# Refining a nanobody against an Amycolatopsis protein

The target is a pyridoxamine 5'-phosphate oxidase N-terminal domain-containing protein from Amycolatopsis.

Target sequence: MSGIELSQDVTDRLGKEAVAWLVTVNAKGQPQASPVWYLWHGGALWVQSQPDVGKTRNIGTNPKVAFHLDGDGRGGGIVSIDATAELGGTPSEGYREAYAAKYEHLITGALKTTVEGFFDDYSVPIAITPARVRAW

Starting nanobody, numbered sequentially along the chain: EVQLVESGGGLVQAGGSLGLSCSASGLDIKYNIMGWYRQAPGKQREFVARILNKKSIKYADTVKGRFTISRDNAKNTVYLQMNSLKPEDTAVYYCSSVRIPGTVYWGQGTLVTVSS

This is the structural model for those sequences.
């Protein structure tokens, strides 16, 4: 998969910030934004999803997506990523360990499940390959 | 507006059974992890059970084998069947709902009192 390189400032934020917004487009051409957990790993952004939800159906018919961090609440601190998405990709080595390092406290604390249980439930990986980044 | 409303609490003798329900409005529970927690007087709220689907259910060790969580997505309702009740099960029982990412929603609770 050919993607672009991200700056250190952007990758630092992707490692630290827990929630981002994924925009997918439905069959009628309507953009739909949803909050996601994600991991920057092996040159792609990875989202773990339940099967057969809106975002997986949208990606199945239209791979063009946008990925956006929260920003500072005042219109600054912006990271906006134009990307393509694929369902069911295979992450590179160390993926589950890195995902757990970022989210295990929420998986066990908020969802009351194990890391293994989480991946069983949220079993559809979505690989998101950046094509263009706008940041300010 | 999201609301979770528990019902079915009451007084029951030790060894007895009681069924709780939690009706949700303002969200479709199908996509959420639904749970039950309880808080006895003077204690912290503790986990009882949670369910995402039939393959993804977890219980606290203290209730395993005695309590059963289930859900009816068509009725937007989650249930807790409590059997072989003990006085230490006395608590206010709270329904919860969470999806990732997102906030945890709580009900107002229903009191269960188990007499010896």
């Amino acid at each position: 998969m050919s993607g672009i390189e991200l700056s250190q400032d952007v990758t630092d934020r992707l490692g630290k910030e827990a929630v981002a917004w994924l925009v997918t487009v439905n069959a009628k051409g309507q953009p739909q934004a949803s909050p996601v957990w994600y991991l920057w790993h092996g040159g792609a952004l990875w989202v773990q999803s339940q099967p057969d939800v809106g975002k997986t159906r949208n990606i199945g018919t239209n791979p063009k997506v946008a990925f956006h961090l929260d920003g500072d609440g005042r219109g600054g601190g912006i990271v906006s990523i134009d990307a393509t998405a694929e369902l069911g990709g295979t992450p590179s080595e160390g993926y589950r360990e890195a995902y757990a390092a970022k989210y295990e406290h929420l998986i066990t604390g908020a969802l009351k499940t194990t890391v293994e249980g989480f991946f069983d439930d949220y079993s559809v990986p979505i690989a998101i390959t950046p094509a263009r980044v706008r940041a300010w | 507006e999201v609301q979770l409303v528990e019902s079915g609490g009451g007084l029951v003798q030790a060894g007895g059974s009681l069924g709780l329900s939690c009706s949700a409005s303002g969200l479709d529970i199908k996509y959420n992890i639904m749970g039950w927690y309880r808080q006895a007087p003077g204690k912290q709220r503790e986990f009882v059970a949670r369910i995402l689907n039939k393959k993804s259910i977890k219980y606290a060790d203290t209730v395993k084998g005695r309590f059963t969580i289930s859900r009816d997505n068509a009725k937007n309702t989650v249930y807790l069947q409590m059997n072989s009740l003990k006085p230490e099960d006395t608590a206010v029982y709270y329904c919860s709902s969470v999806r990732i990412p997102g906030t945890v929603y709580w009900g107002q609770g229903t009191l269960v009192t188990v007499s010896s």

All structures and effects on binding here are computed, and none has been tested by experiment.

## Round 1

What does K30R/S56N, in CDR1 and CDR2, do to the starting nanobody?

The pair is predicted to be harmful. Binder S56 hydrogen-bonds to target D121, whereas N56 rests against target P51. Position 30 makes no lasting contact either way. Binder Y31 lets go of target Q50 and V53, and binder R50 loses its hydrogen bond to target T113. New contacts, including a backbone hydrogen bond between binder V104 and target A110, apparently do not compensate. The starting design remains the incumbent.

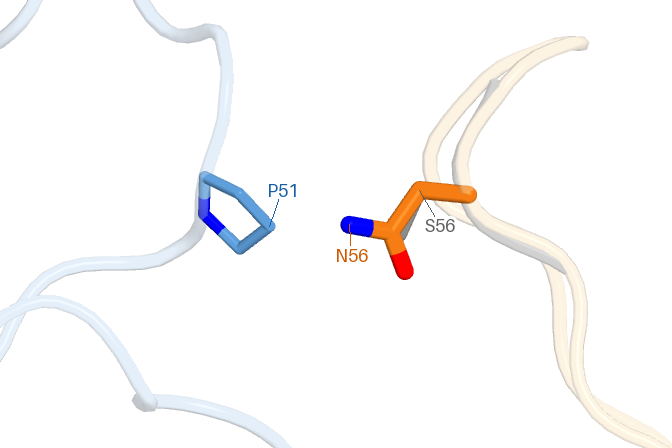
S56N near target P51, with the old binder laid onto the new pose, the old side chain gray, the new one orange and target residues blue. The close-ups each come from a single predicted structure, whose polar contacts are dashed; a bond that most other predictions lack is treated as absent in the text.

## Round 2

How does K58V/I100P, in CDR2 and CDR3, fare?

These swaps are predicted to be helpful, and both are kept. Binder I100 sits against target W37, L111, F118 and Y122, and P100 retains all but F118. Proline may suit this largely aromatic patch by offering a nonpolar ring while stiffening the loop. Binder V58 grazes target K112, so removing the lysine may also ease charge repulsion. Either swap could be responsible.

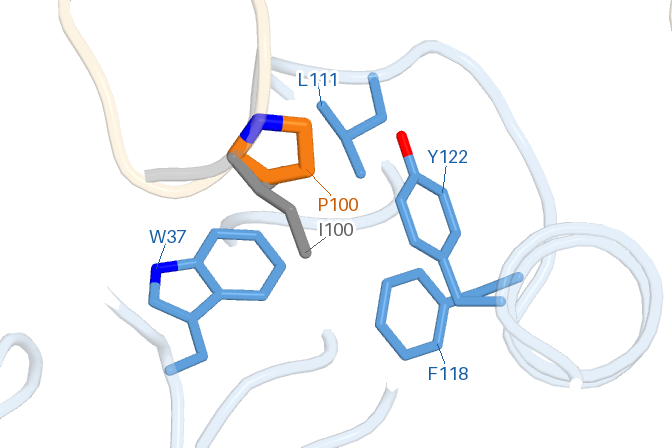
I100P with target W37, L111, F118 and Y122.

## Round 3

What follows from I33T/R50K, in CDR1 and CDR2?

The change is predicted to be very harmful, and the variant cannot be placed reliably on the target. In the incumbent, binder I33 leans on target L111, while binder R50 hydrogen-bonds to that residue's backbone and to target T113. Threonine offers less nonpolar surface, and lysine keeps the charge but lacks arginine's spread of hydrogen-bond donors. Either loss could matter.

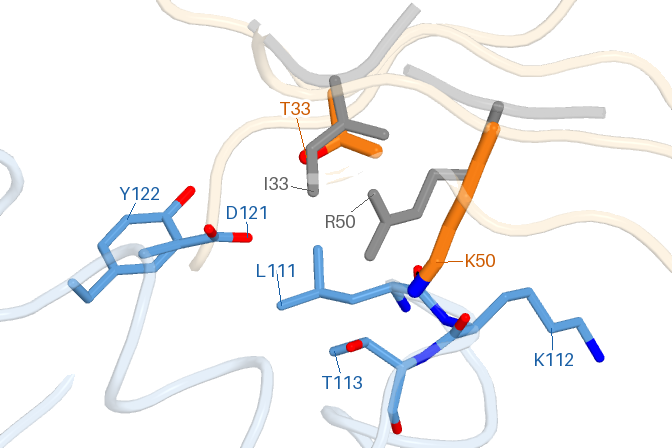
R50K and I33T with target L111, K112, T113, D121 and Y122.

## Round 4

What is the effect of N32Y/N53S, also in CDR1 and CDR2?

This pair is predicted to be helpful and joins the incumbent. Neither position touches the target steadily, before or after, so the effect is probably indirect. Binder L52 gains contact with target Y122, and binder R99 no longer lies near the like-charged target K55. These shifts may outweigh binder Y31's lost hydrogen bonds to target Q50 and D52.

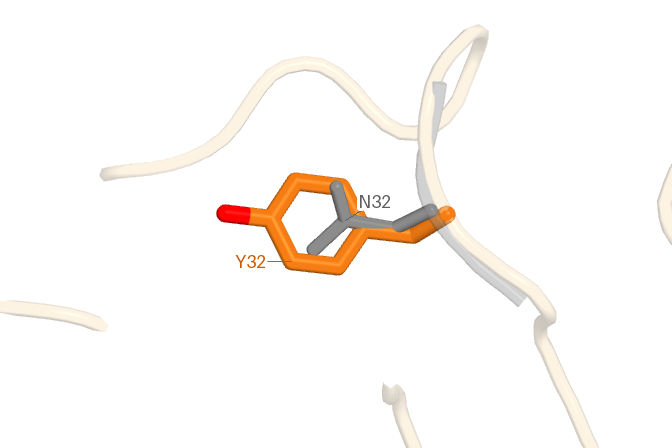
N32Y, with no target residue close enough to be drawn.

## Round 5

How does Y31L/S56N, in CDR1 and CDR2, compare with the incumbent?

It is predicted to be harmful. Binder L31 touches target V53 as the tyrosine does. This time binder N56 keeps the hydrogen bond to target D121 and adds one to the backbone of target G117. However, binder R50 loses its salt bridge with target D121 while gaining a bond to the target's K112 backbone. The lost charge pair may cost more than the additions return.

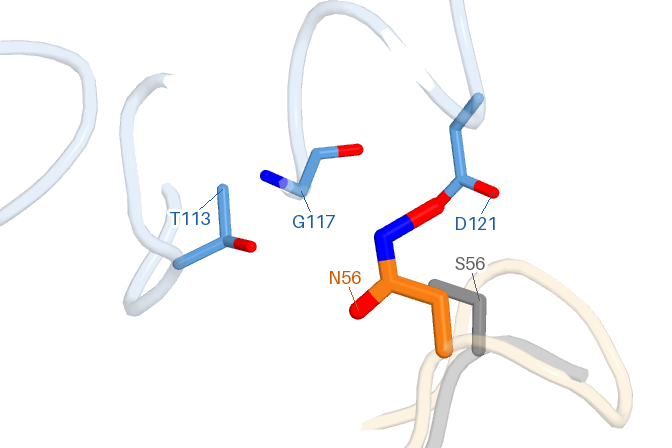
S56N with target T113, G117 and D121.

## Round 6

What happens with R50Q/P100S, in CDR2 and CDR3?

The swaps are predicted to be very harmful, leaving no trustworthy model of the complex. Neutral glutamine cannot reproduce binder R50's salt bridge with target D121. Serine puts a small polar group where binder P100 meets target W37, L111 and Y122. Both are plausible causes, and this round cannot separate them.

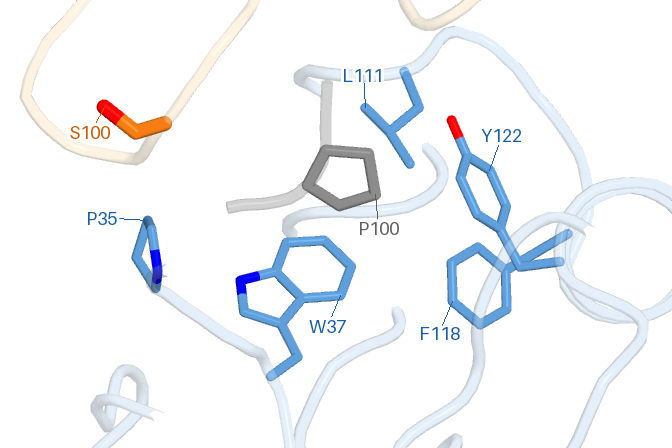
P100S laid onto the earlier design's pose, with target P35, W37, L111, F118 and Y122.

## Round 7

Where does V98I/T103R, both in CDR3, leave the design?

Together they are predicted to be helpful, and both carry forward. Binder position 98 contacts target L111 before and after, and the larger isoleucine might fit that helix residue more snugly. Position 103 has no stable contact as threonine or arginine. The contacts are unchanged and do not explain the gain.

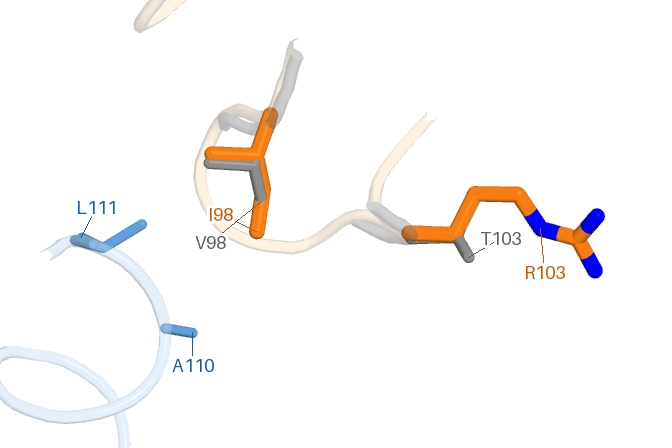
V98I and T103R with target A110 and L111.

## Round 8

What comes of V58Q/P100Y, in CDR2 and CDR3?

The result is predicted to be very harmful, with no dependable placement of the binder. Binder V58 only brushes target K112, so it has little contact to lose. Binder P100 nestles against target W37, L111 and Y122, where tyrosine may be too bulky or leave the loop too flexible. A contribution from the glutamine remains possible.

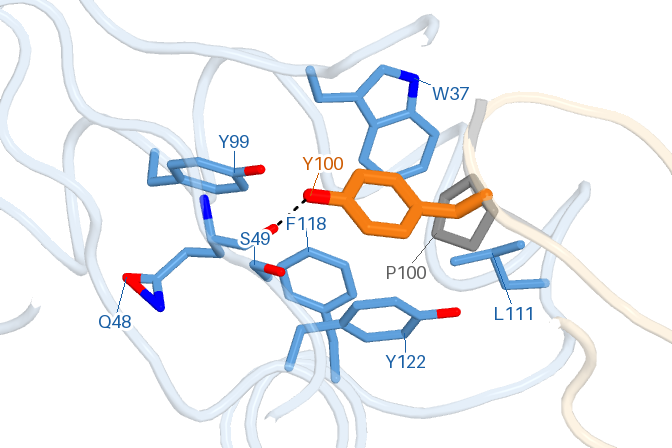
P100Y with target W37, Q48, S49, Y99, L111, F118 and Y122.

## Round 9

How does the design respond to V58R/I98K, in CDR2 and CDR3?

This combination is predicted to be very harmful. Binder R58 skims target T113, T114 and G117 instead of K112. Binder K98 still meets target L111, but brings a charge to a nonpolar contact, and binder R50 loses its hydrogen bond to the L111 backbone. Adding positive charges near target K112 may also be unfavorable.

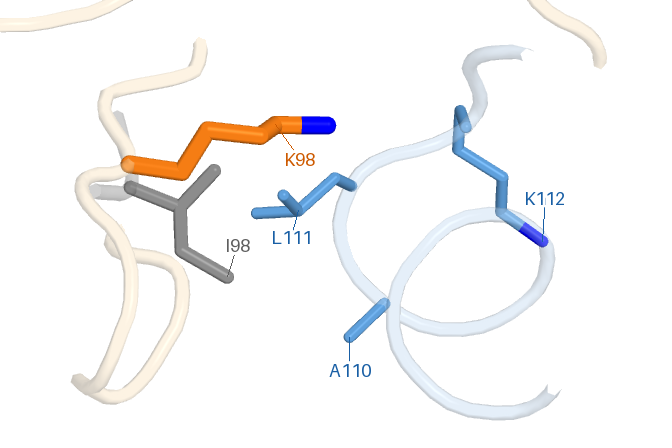
I98K with target A110, L111 and K112.

## Round 10

What does S56N/P100I, in CDR2 and CDR3, bring?

The pair is predicted to be very harmful. Binder N56 hydrogen-bonds to target D121 and the G117 backbone, and the restored I100 regains target F118, while binder L52 loses target Y122. Extra contacts evidently need not improve a design. Proline's rigidity may matter more, although S56N also appears in earlier setbacks and could share the blame.

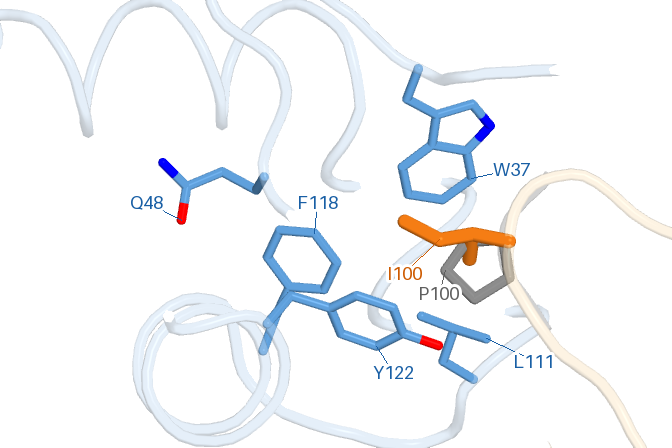
P100I with target W37, Q48, L111, F118 and Y122.

## Round 11

What about P100V/R103T, both in CDR3?

These swaps are predicted to be very harmful. Binder V100 keeps proline's partners, reaches target F118 and forms a backbone hydrogen bond to target Y122. Yet binder L52 again parts from Y122, while position 103 stays free of steady contact. The pattern suggests that proline supports the surrounding geometry, though losing the arginine may count too.

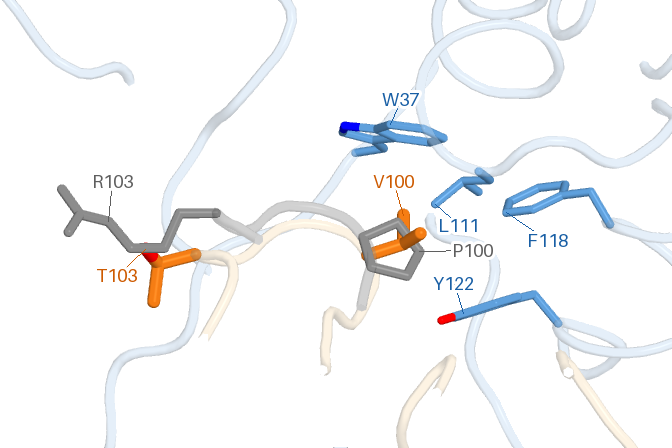
P100V and R103T with target W37, L111, F118 and Y122.

## Round 12

How does Y32H/G102L, in CDR1 and CDR3, turn out?

It is predicted to be harmful. Binder position 32 still has no regular partner, and L102 gains only a glancing touch on target P35. Binder Y31 and R99 form hydrogen bonds to target Q50, but R99 also approaches the positive target K55. The binder's R50 salt bridge to target D121 and L52 contact with target Y122 both disappear. Altered loop shapes may underlie this poor trade.

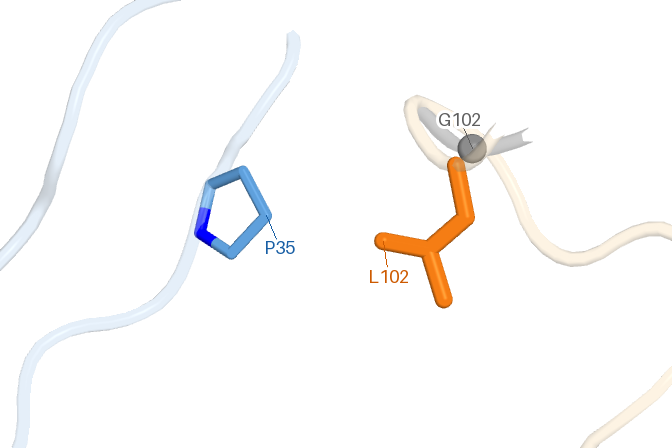
G102L with target P35.

## Round 13

What does L52S/I98L, in CDR2 and CDR3, do?

The change is predicted to be very harmful, and the binding arrangement becomes uncertain. Binder L52 lies against target D121 and Y122, a surface that serine is probably too small to cover. Leucine at binder position 98 stays nonpolar but branches differently from isoleucine, which could spoil the fit to target L111. Neither effect is isolated.

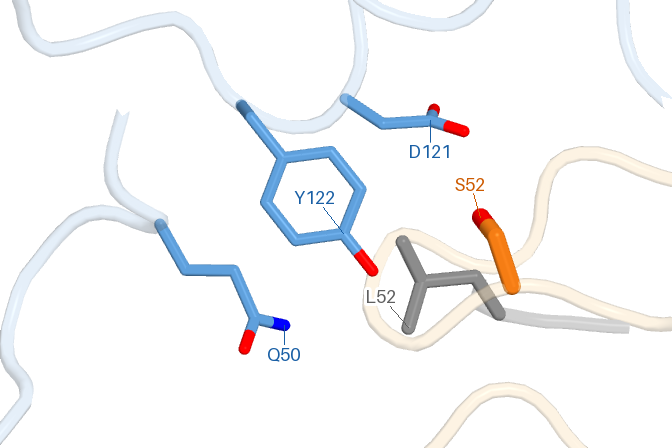
L52S laid onto the earlier design's pose, with target Q50, D121 and Y122.

## Round 14

How does Y31H/S56L, in CDR1 and CDR2, perform?

Jointly the swaps are predicted to be very harmful, with no credible docked structure. Leucine cannot replace the hydrogen bond from binder S56's hydroxyl to target D121, and it would put a greasy group beside that acid. Histidine is smaller and more polar than binder Y31, so it may also cover target V53 less well.

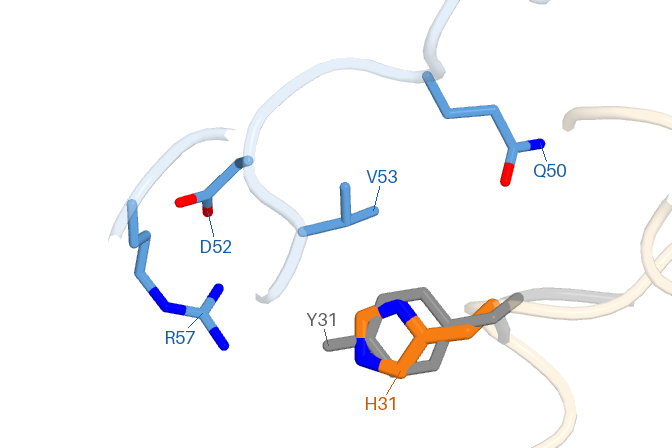
Y31H with target Q50, D52, V53 and R57.

## Round 15

What is the effect of I98V/V104Q, both in CDR3?

The pair is predicted to be harmless, leaving the design about level with the incumbent, which stays. Binder V98 maintains contact with target L111, Q104 lightly touches target A110, and P100 picks up target F118. Valine and isoleucine both seem acceptable at position 98, unless the glutamine masks a loss.

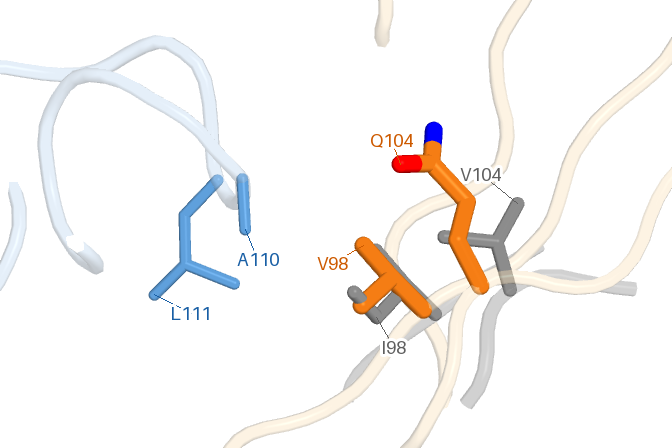
I98V and V104Q with target A110 and L111.

## Round 16

What results from R50E/S56R, both in CDR2?

This is predicted to be very harmful, and no convincing complex emerges. Binder R50 donates a hydrogen bond to the target's L111 backbone and pairs with target D121. Glutamate can do neither and would probably repel the acid. Arginine at binder position 56 could in principle pair with D121, but may be too long for the serine's place.

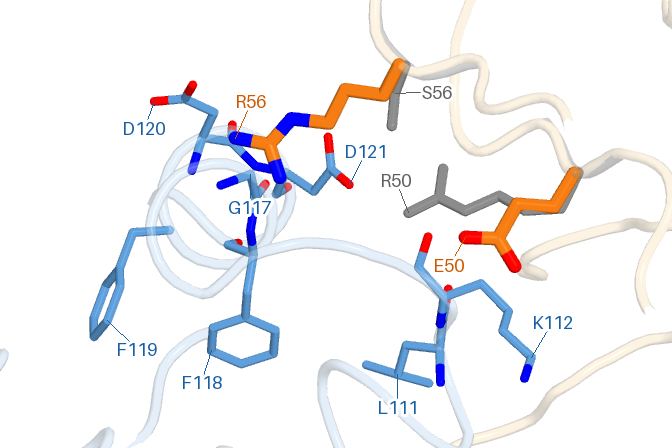
R50E and S56R laid onto the earlier design's pose, with target L111, K112, G117, F118, F119, D120 and D121.

## Round 17

How does S56D/I98S, in CDR2 and CDR3, fare?

The swaps are predicted to be very harmful, leaving the binder's position unresolved. Aspartate replaces binder S56's hydrogen-bond donor with a negative charge beside target D121. Serine removes most of the nonpolar surface that binder I98 presents to target L111. Either mismatch could account for the result.

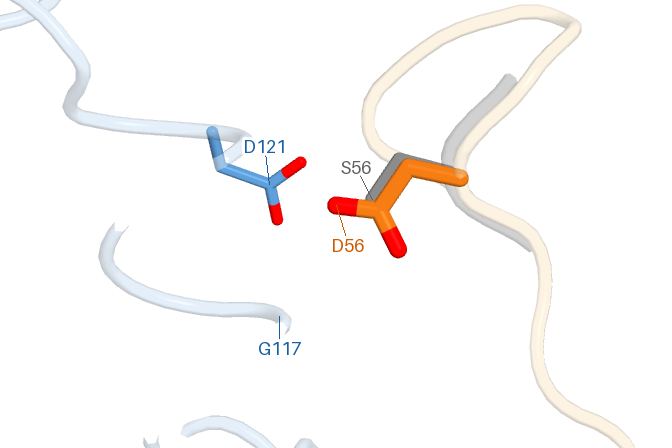
S56D laid onto the earlier design's pose, with target G117 and D121.

## Round 18

What happens with Y31W/P100T, in CDR1 and CDR3?

This pair is predicted to be very harmful, and its modeled placement is unreliable. Tryptophan may be too large where binder Y31 meets target V53. Threonine gives up binder P100's backbone constraint and brings a hydroxyl toward target W37, L111 and Y122. The separate costs are unknown.

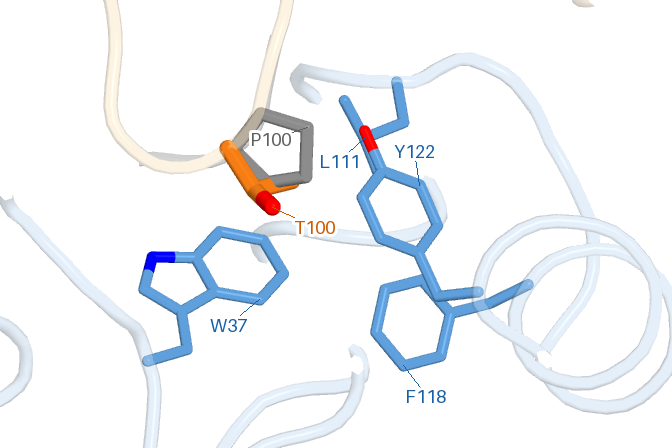
P100T with target W37, L111, F118 and Y122.

## What this target wants from a binder

The best design is the incumbent from round 7, carrying N32Y/N53S/K58V/V98I/I100P/T103R. It is predicted to be far better than the start, with a confidently modeled interface.

Final sequence: EVQLVESGGGLVQAGGSLGLSCSASGLDIKYYIMGWYRQAPGKQREFVARILSKKSIVYADTVKGRFTISRDNAKNTVYLQMNSLKPEDTAVYYCSSIRPPGRVYWGQGTLVTVSS

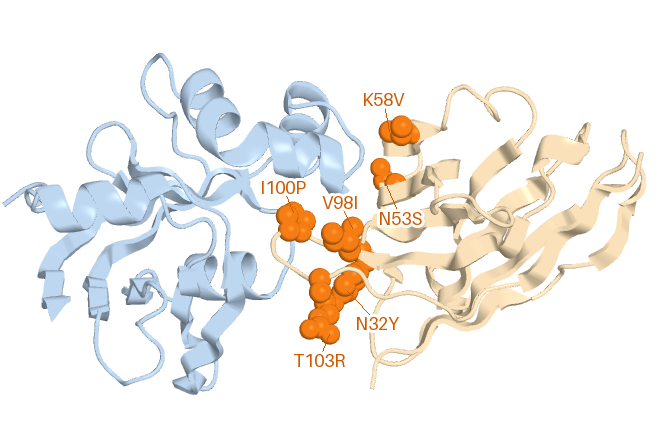
The whole final complex, with the target pale blue, the binder pale orange and side chains that differ from the start as orange spheres.

The predictions favor compact, nonpolar CDR3 side chains. Binder P100 meets target W37, L111 and Y122, and P101, never varied, covers target V19, P35, V36 and W37. Isoleucine or valine at binder position 98 joins I33 against target L111.

Around target D121, they favor arginine at binder position 50 for the salt bridge and a hydrogen bond to the target's L111 backbone. A small hydroxyl donor suits binder position 56, and leucine at 52 reaches target Y122. Elsewhere, binder Y31 covers target V53, while the untested framework residues Y37 and F47 lie against target K112.

Because swaps come in pairs, preferences at single positions remain inferences. The predictions argue against replacing binder R50, S56 or P100, against polar or charged residues facing target L111, and against acids beside target D121. They favor preserving this core over collecting extra contacts around it.